# Reading a binding site, one mutation at a time

The target is a transcriptional regulator from Pseudomonadota, a protein of the kind that controls gene activity. The chain shown may be only one domain of it.

Target sequence: MTEQRNDTTAKARGVFRSSDVMAAAYGIGHRYNASELARLMGRKPGEFCKKLNPDCDDRHITLAEAVAITELTGDNAILEAWSASRGKVLVELPASVVSDDDLVEQVLLAQAVFGSLMQAIHDARADGIIDRMEHGQIARIGTQVAEHVLGLISTTAVNVRQLPASASK

The site combines two stretches of the target. One runs from R31 to C49 and the other from A64 to G74, mostly helices joined by loops. Its surface is mixed. L40, M41, A64, V67, A68 and L72 offer nonpolar contact, R39, R43 and K44 carry positive charge, and E36, E65 and E71 carry negative charge.

The binder is a 64-residue minibinder with three helices.

Starting design: DFLRYFLLRTALRFAAGELDEDEEDDDDDPESREAAESLIRLFRETGDPEAVRRAFLAFQDARR

A model of the two together, with the target as the first chain:
Amino acid sequence: MTEQRNDTTAKARGVFRSSDVMAAAYGIGHRYNASELARLMGRKPGEFCKKLNPDCDDRHITLAEAVAITELTGDNAILEAWSASRGKVLVELPASVVSDDDLVEQVLLAQAVFGSLMQAIHDARADGIIDRMEHGQIARIGTQVAEHVLGLISTTAVNVRQLPASASK
Amino acid sequence: DFLRYFLLRTALRFAAGELDEDEEDDDDDPESREAAESLIRLFRETGDPEAVRRAFLAFQDARR
């Protein structure tokens, strides 16, 4: 049954596949030791495991617990699923913003990545249909463009500082 | 931040003996208990949530 199901599943997925936040939380409990996570949060392991279990309708992970397991693991699966359900994507901010010593080079790198994006789009459209692999490549490069732009913004914001406007009289 | 908040709260409960009541849980995995306790001690000594995250992930890799 391929579907027609509501126009190729575009409603439920958009560009990305799954957006089930509870499935993402359950997946973290499979990839990491849920008992250790629970103990680090001061929770009883058995209770926490029930909260992760999608078959337990009467127990749910709290927002605080979702944030804590994300921070403990560094695994963004919950955040990715939630943002996808909202039609958003995650981009990574620069880990450290160098001074503007190399701002010109940062601009040139951003232009190069934008050129790569244009090339990937051009190549993917060569046969009039973009397959899933090609679209994944385009999305990955597009995320890199966004990350470079955010880096430029951070660099300039660090240098602006201090506003005379709050120089009170 | 949020991780620091949770680790601090857990460390205070551990020092007050409140985590000892875990025995009613069906989890009697001493390896997981020891790992969690060592991570709590690491946080108490360093105050650094990132060090705890790195050690936690190292434990996961060691368990395979």

In the starting model, the binder's helix 1 sets F2, L3, F6 and L7 against the target's nonpolar patch. Its acidic loop faces R39 and K44, and its helix 3 brings R53 to E71 and Q60 to N33 and E36.

Structures and outcomes alike are computed, not measured, so whether any of these designs really binds is unknown. Each trial is compared with the reference, the best design so far, and its mutations are kept only if the variant is predicted to bind better.

## Trial 1: L3V

Does L3V, in the binder's helix 1, help or harm its predicted binding? Neither, really: the variant comes out about level, and the starting design stays the reference.

L3 rests on the target's E71 and L72. V3 keeps both contacts and adds A68. Probably the swap matters little because one nonpolar side chain replaces another.

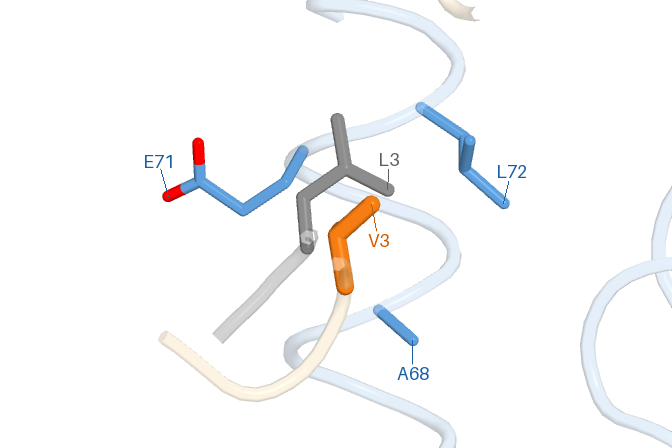
Close-up of L3V, with the old side chain in gray, the new one in orange and the target's A68, E71 and L72 in blue. Throughout, dashed lines are the polar contacts of just the one model drawn; some don't hold up in repeat predictions, and the text doesn't count them.

## Trial 2: R53K

Is the R53K variant, changed in helix 3, a stronger binder than the reference? No, it is predicted to be weaker, and the reference stands.

The binder's R53 forms a salt bridge with the target's E71, hydrogen-bonds to that residue's backbone and lies against L72. With K53 the model finds no dependable placement, so the new contacts can't be read. Lysine keeps the positive charge, so charge alone is probably not enough here; arginine's larger hydrogen-bonding group may be what counts.

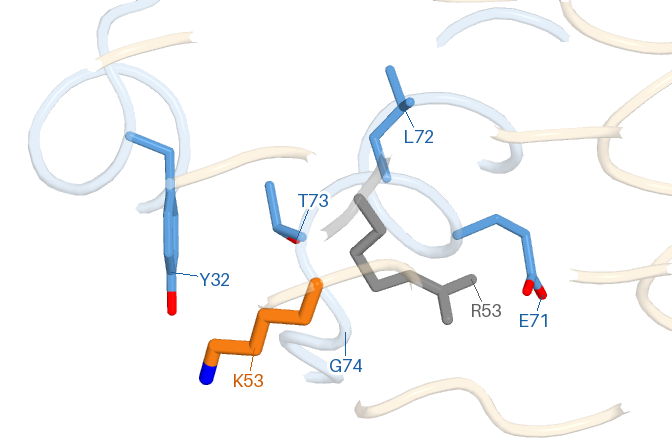
Close-up of R53K with the target's Y32, E71, L72, T73 and G74.

## Trial 3: R53Y + R63F

What happens to binding of the target when the binder carries R53Y + R63F, both in helix 3? Binding probably deteriorates, and neither mutation is kept.

R53 has the contacts to E71 and L72 just described, while R63 only grazes the target's N33 and E36. The variant's pose is too uncertain to show what replaces them. Both mutations swap a positive charge for an aromatic ring, which likely suits the acidic E71 poorly, but the pair can't be separated.

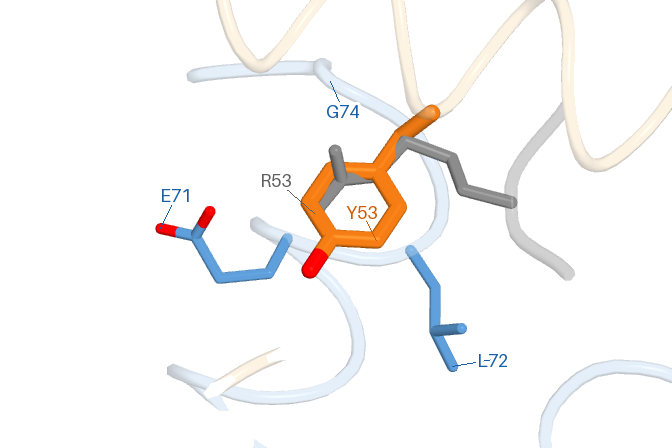
Close-up of R53Y with the target's E71, L72 and G74.

## Trial 4: D27G

Is D27G, in the binder's acidic loop, likely to be harmful to binding? Yes, likely harmful by this prediction, so D27 stays.

D27 hydrogen-bonds to the target's S35, forms a salt bridge with R39 and touches P45. The variant has no trustworthy pose, but glycine has no side chain with which to make any of these contacts, and that probably explains the loss.

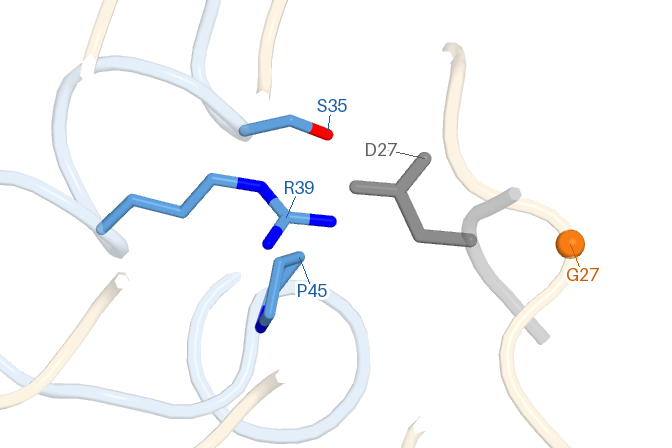
Close-up of D27G, the variant laid onto the earlier design's pose, with the target's S35, R39 and P45.

## Trial 5: L57E

Does L57E, in helix 3, strengthen the binding of the binder to the target? No, binding is predicted to get weaker, and the reference is unchanged.

L57 sits against the target's Y32 and T73. The model can't place the variant reliably. A plausible reason is that glutamate puts a negative charge where a nonpolar side chain had been making contact.

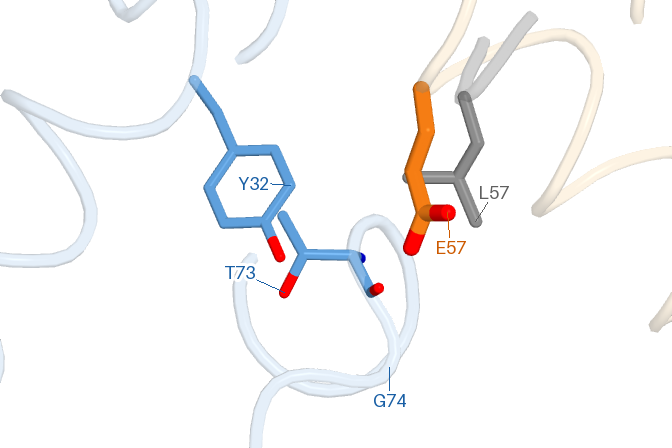
Close-up of L57E, the variant laid onto the earlier design's pose, with the target's Y32, T73 and G74.

## Trial 6: F2I + D27Y + S32G

Do F2I + D27Y + S32G, spread over helix 1, the loop and the start of helix 2, help or harm the binder's binding? They help, according to the prediction, and all three carry forward into a new reference.

I2 keeps F2's contacts with the target's A64 and V67 and adds A68. Y27 gives up D27's salt bridge with R39 but lies against S35, P45 and C49. G32 loses S32's hydrogen bond to N33. Tyrosine's ring probably makes up for some of the lost charge by offering more surface for packing, though the three mutations came together and none can claim the gain.

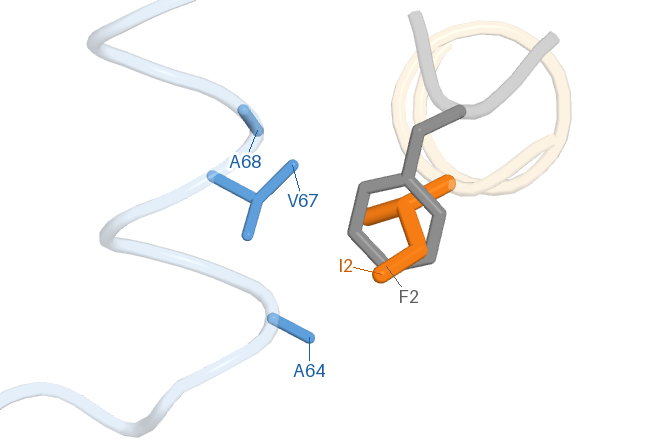
Close-up of F2I with the target's A64, V67 and A68.

## Trial 7: A36L + Q60S

Is the variant with A36L in helix 2 and Q60S in helix 3 a stronger binder than the reference? No, it is predicted to be much weaker, and both mutations are dropped.

A36 rests on the target's R39. Q60 touches Y32 and hydrogen-bonds to E36 and to the backbone of N33. The variant's pose is unclear. Serine is shorter than glutamine and may not reach those partners, while leucine may be too bulky beside R39; the trial can't say which matters more.

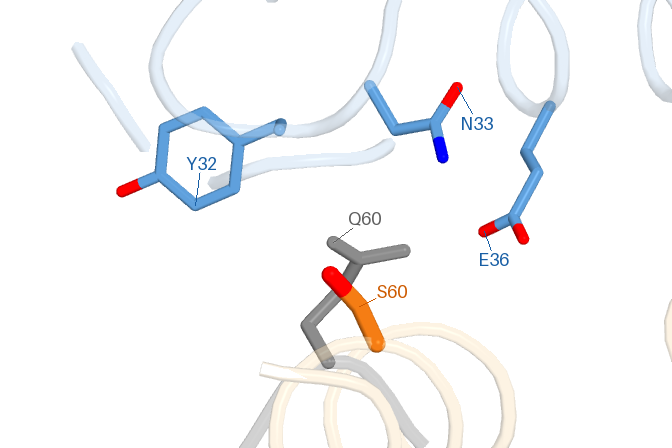
Close-up of Q60S with the target's Y32, N33 and E36.

## Trial 8: E24L

What happens to binding of the target when the binder carries E24L, in the acidic loop? Binding probably deteriorates, and by a large margin, so E24 stays.

In the starting design E24 paired with the target's K44, but in the current reference it holds no lasting contact. The variant has no clear pose either. The contacts therefore don't explain so large a drop.

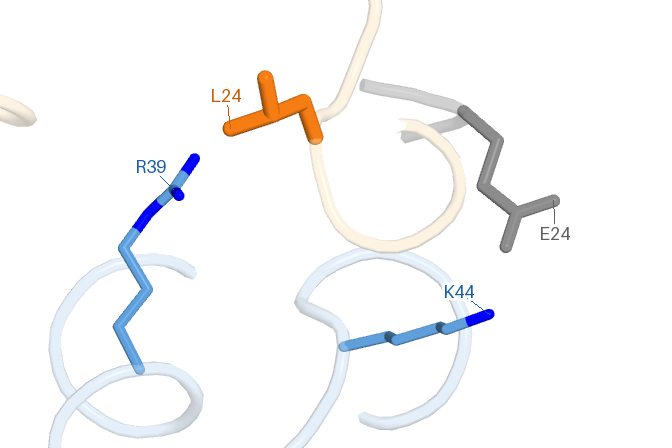
Close-up of E24L, the variant laid onto the earlier design's pose, with the target's R39 and K44.

## Trial 9: F6R

Is F6R, in the middle of helix 1's contact face, likely to be harmful to binding? Yes, likely very harmful in this model, and F6 is retained.

F6 nestles among the target's M41, R43, A64, E65 and A68. The variant can't be placed with any certainty. Arginine probably fails because it brings a charge into a largely nonpolar contact, with the target's own positive R43 nearby.

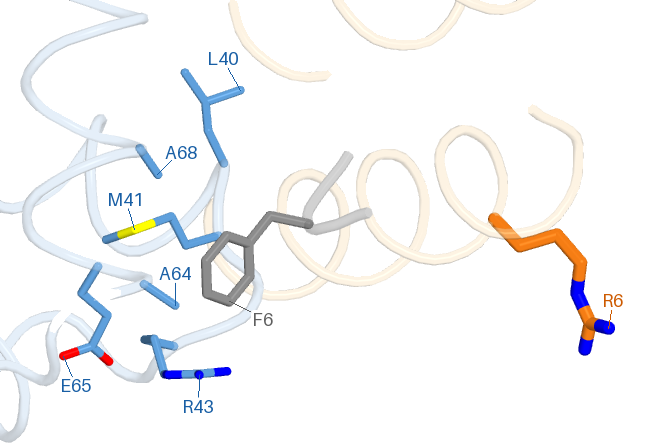
Close-up of F6R, the variant laid onto the earlier design's pose, with the target's L40, M41, R43, A64, E65 and A68.

## Trial 10: L7D

Does L7D, the next position along helix 1, strengthen the binding of the binder to the target? No, binding is predicted to get weaker, and the reference holds.

L7 packs against the target's L40, leucine to leucine. No reliable pose emerges for D7. Aspartate's charge is likely a poor match for that nonpolar partner.

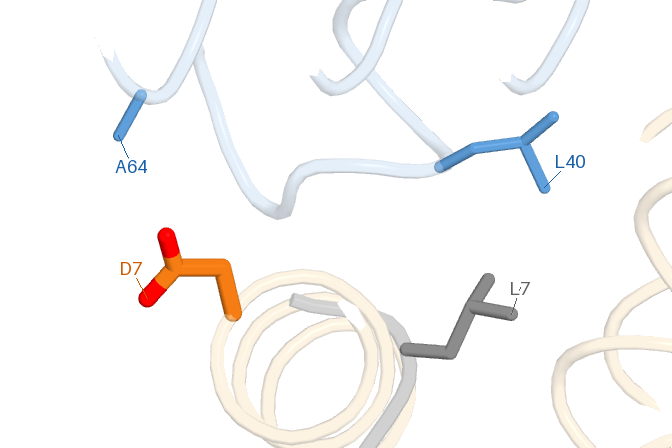
Close-up of L7D, the variant laid onto the earlier design's pose, with the target's L40 and A64.

## Trial 11: I2T + L3S + L39I

Do I2T + L3S in helix 1 and L39I in helix 2 help or harm the binder's binding? They harm it, and heavily, by this prediction; none is kept.

I2 touches the target's A64, V67 and A68, L3 touches E71 and L72, and L39 touches L40. The model gives no dependable view of the new contacts. Two of the mutations put polar side chains where nonpolar ones were, which may be the main trouble, but the trial doesn't isolate them from L39I.

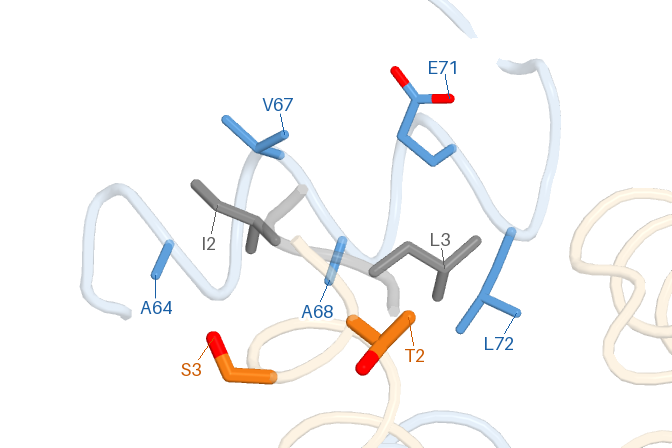
Close-up of I2T and L3S, the variant laid onto the earlier design's pose, with the target's A64, V67, A68, E71 and L72.

## Trial 12: E24W

Is the E24W variant, changed in the loop, a stronger binder than the reference? No, it is predicted to be equivalent, so E24 remains.

E24 has no lasting contact, whereas W24 lies against the target's R39 and hydrogen-bonds to it through its own backbone. Elsewhere, the binder's Y27 lets go of the target's C49. The gain and the loss may roughly cancel. Tryptophan, like leucine, lacks glutamate's charge, so losing that charge can't by itself account for the large drop with E24L.

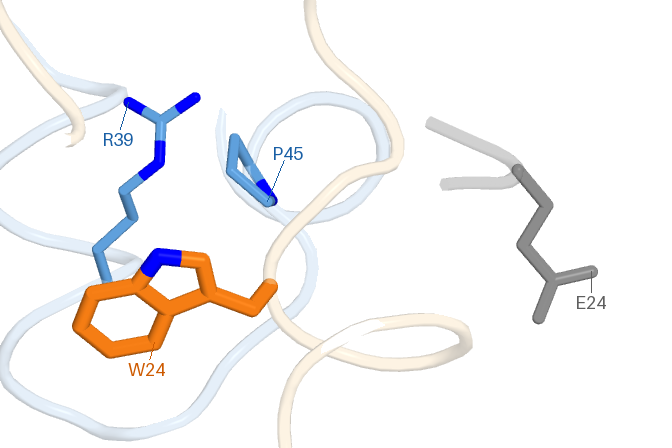
Close-up of E24W, the old binder laid onto the new pose, with the target's R39 and P45.

## Trial 13: D22E

What happens to binding of the target when the binder carries D22E, also in the loop? Binding probably stays level, and the reference doesn't change.

Both D22 and E22 only skim the target's K44. Small shifts appear elsewhere: the binder's A35 gains contact with the target's E36, and T10 loses its packing on L40. The likely reason for so little effect is that the negative charge is preserved at a position with little contact to lose.

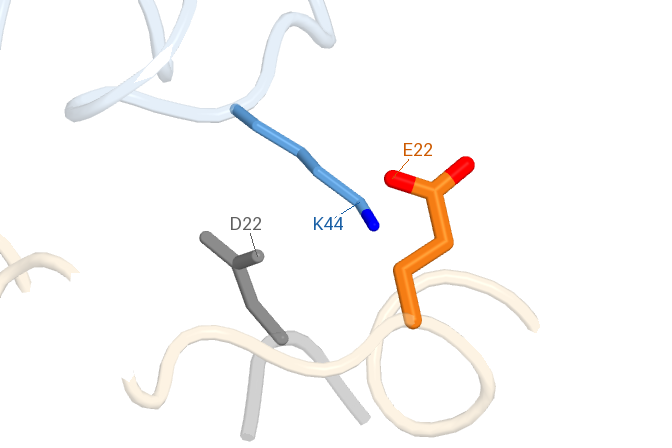
Close-up of D22E, the old binder laid onto the new pose, with the target's K44.

## Trial 14: E37D

Is E37D, in helix 2, likely to be harmful to binding? No, likely beneficial according to the model, and D37 joins the reference.

E37 has no steady partner on the target, but D37 forms a salt bridge with R39. The binder's L19 also comes to rest on R39, while I40 loses L40. The charge is the same in both versions, so the shorter side chain is probably better placed to pair with R39.

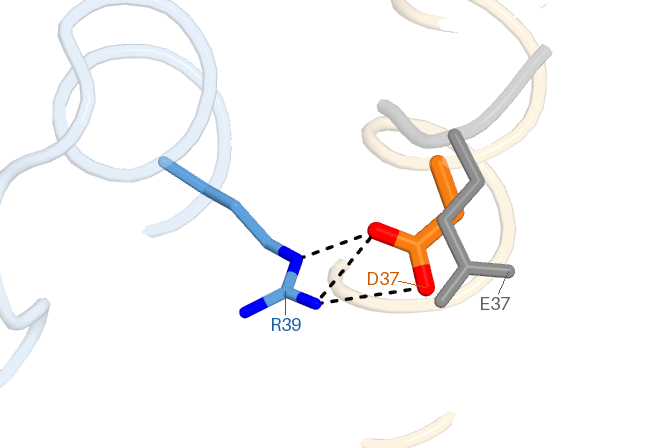
Close-up of E37D with the target's R39.

## Trial 15: F6Y

Does F6Y, back in helix 1, strengthen the binding of the binder to the target? No, binding is predicted to get much weaker, and F6 stays.

F6 still sits among the target's M41, R43, A64, E65 and A68, and the variant has no settled pose. Tyrosine keeps the aromatic ring but adds a polar hydroxyl, which this snug, mostly nonpolar spot probably can't accommodate.

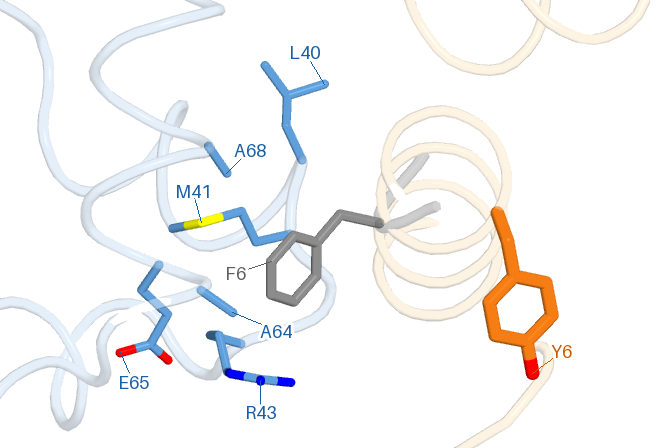
Close-up of F6Y, the variant laid onto the earlier design's pose, with the target's L40, M41, R43, A64, E65 and A68.

## Trial 16: T10V + R33H

Do T10V in helix 1 and R33H in helix 2 help or harm the binder's binding? They harm it badly, by prediction, and neither is carried forward.

T10's side chain hydrogen-bonds to the backbone of the target's L40 and G42. R33 packs on R39 despite their like charges. The variant's own contacts can't be read. Valine can't make T10's hydrogen bonds, a likely part of the loss, but R33H may contribute too.

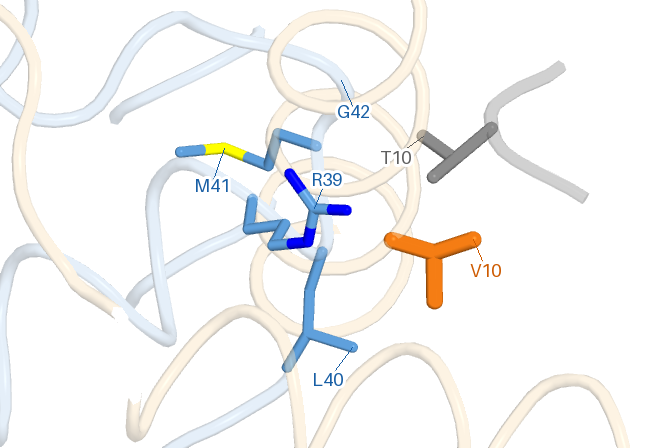
Close-up of T10V, the variant laid onto the earlier design's pose, with the target's R39, L40, M41 and G42.

## Trial 17: A15Q + P49V

Is the variant with A15Q in helix 1 and P49V in helix 3 a stronger binder than the reference? Yes, it is predicted to be stronger, and both mutations enter the reference.

Neither position has a steady contact with the target, before or after. The one change listed at the interface is that the binder's Y27 now also touches the target's G46. That is thin evidence, so the contacts leave the gain unexplained, and the two mutations can't be told apart.

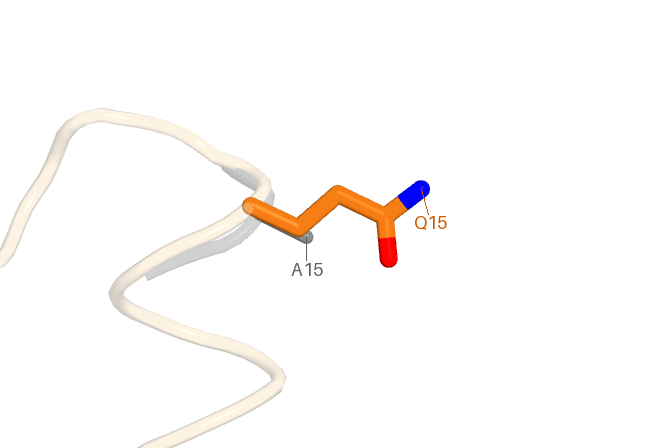
Close-up of A15Q, where no target residue is close enough to be drawn.

## Trial 18: A36F

What happens to binding of the target when the binder carries A36F, in helix 2? Binding probably deteriorates, so A36 is kept.

F36 keeps A36's contact with the target's R39 and adds L40. Around it, though, the binder's L19 and D20 lose their contacts with R39, and Y27 loses S35. The bulky ring probably costs more in its neighbors' contacts than it earns itself.

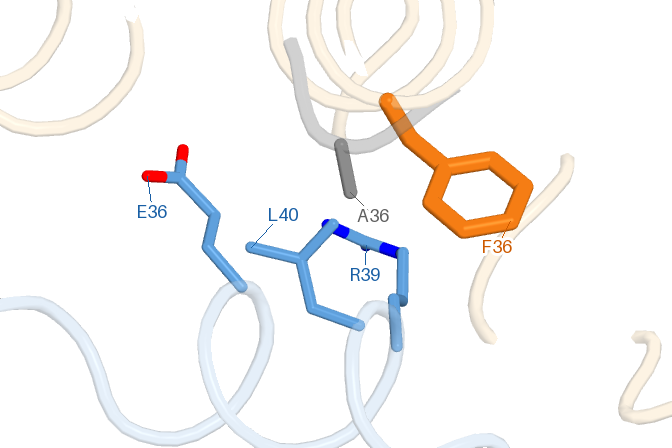
Close-up of A36F with the target's E36, R39 and L40.

## Trial 19: F59N

Is F59N, in helix 3, likely to be harmful to binding? No, likely beneficial in this model, and N59 becomes part of the reference.

F59 has no steady contact with the target, while N59 hydrogen-bonds to E36 and packs on it. The binder's A36 and F56 also meet E36, and R63 reaches N33, at the price of Y27's contact with S35. A polar side chain probably suits the charged E36 better than a phenyl ring does.

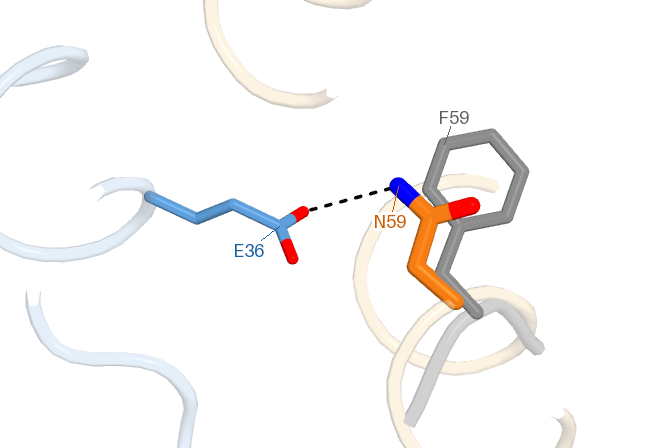
Close-up of F59N with the target's E36.

## The overall best

The best design is the one that emerges from the last trial. It carries F2I, A15Q, D27Y, S32G, E37D, P49V and F59N, and is predicted to bind far better than the starting design.

Final design: DILRYFLLRTALRFQAGELDEDEEDDYDDPEGREAADSLIRLFRETGDVEAVRRAFLANQDARR

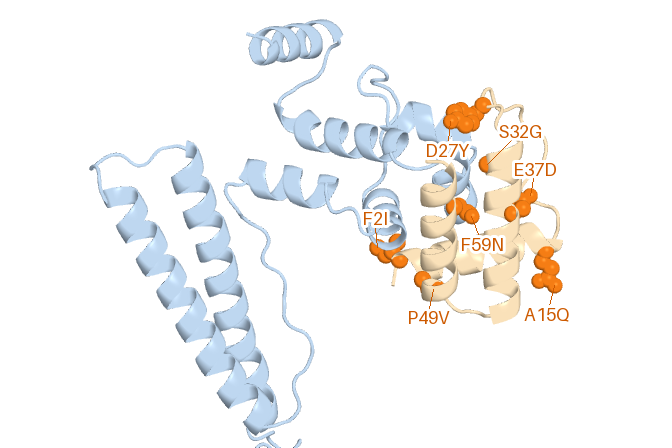
The whole final complex, with the target in pale blue, the binder in pale orange and the side chains that differ from the start as orange spheres.

## What this target wants from a binder

The predictions favor a nonpolar face on helix 1. Position 6 is the strictest: phenylalanine is favored, and both arginine and tyrosine cost a great deal. Position 7 wants leucine rather than a charge. Position 3 accepts leucine or valine, and position 2 holds isoleucine in the best design; polar replacements at both appear only in a failing group, so the warning against them is tentative. T10, with its hydrogen bonds to the target's backbone, also looks worth keeping, with the same caution.

On helix 3, position 53 favors arginine facing E71, and even lysine falls short. Position 57 favors leucine over glutamate. Near the target's E36, asparagine at 59 is favored, and Q60 is probably best left alone.

Around the target's R39, the predictions favor a short acid at 37 and a small alanine at 36, where phenylalanine crowds out other contacts. At position 27, a side chain that makes contact matters: aspartate and tyrosine both serve, but glycine does not.

Some advice must stay modest. Leucine at 24 is best avoided, though the contacts don't say why, and the benefit of A15Q + P49V is equally unexplained. Above all, avoid charges in the nonpolar patch, and avoid trading away a side chain that already pairs well with the target.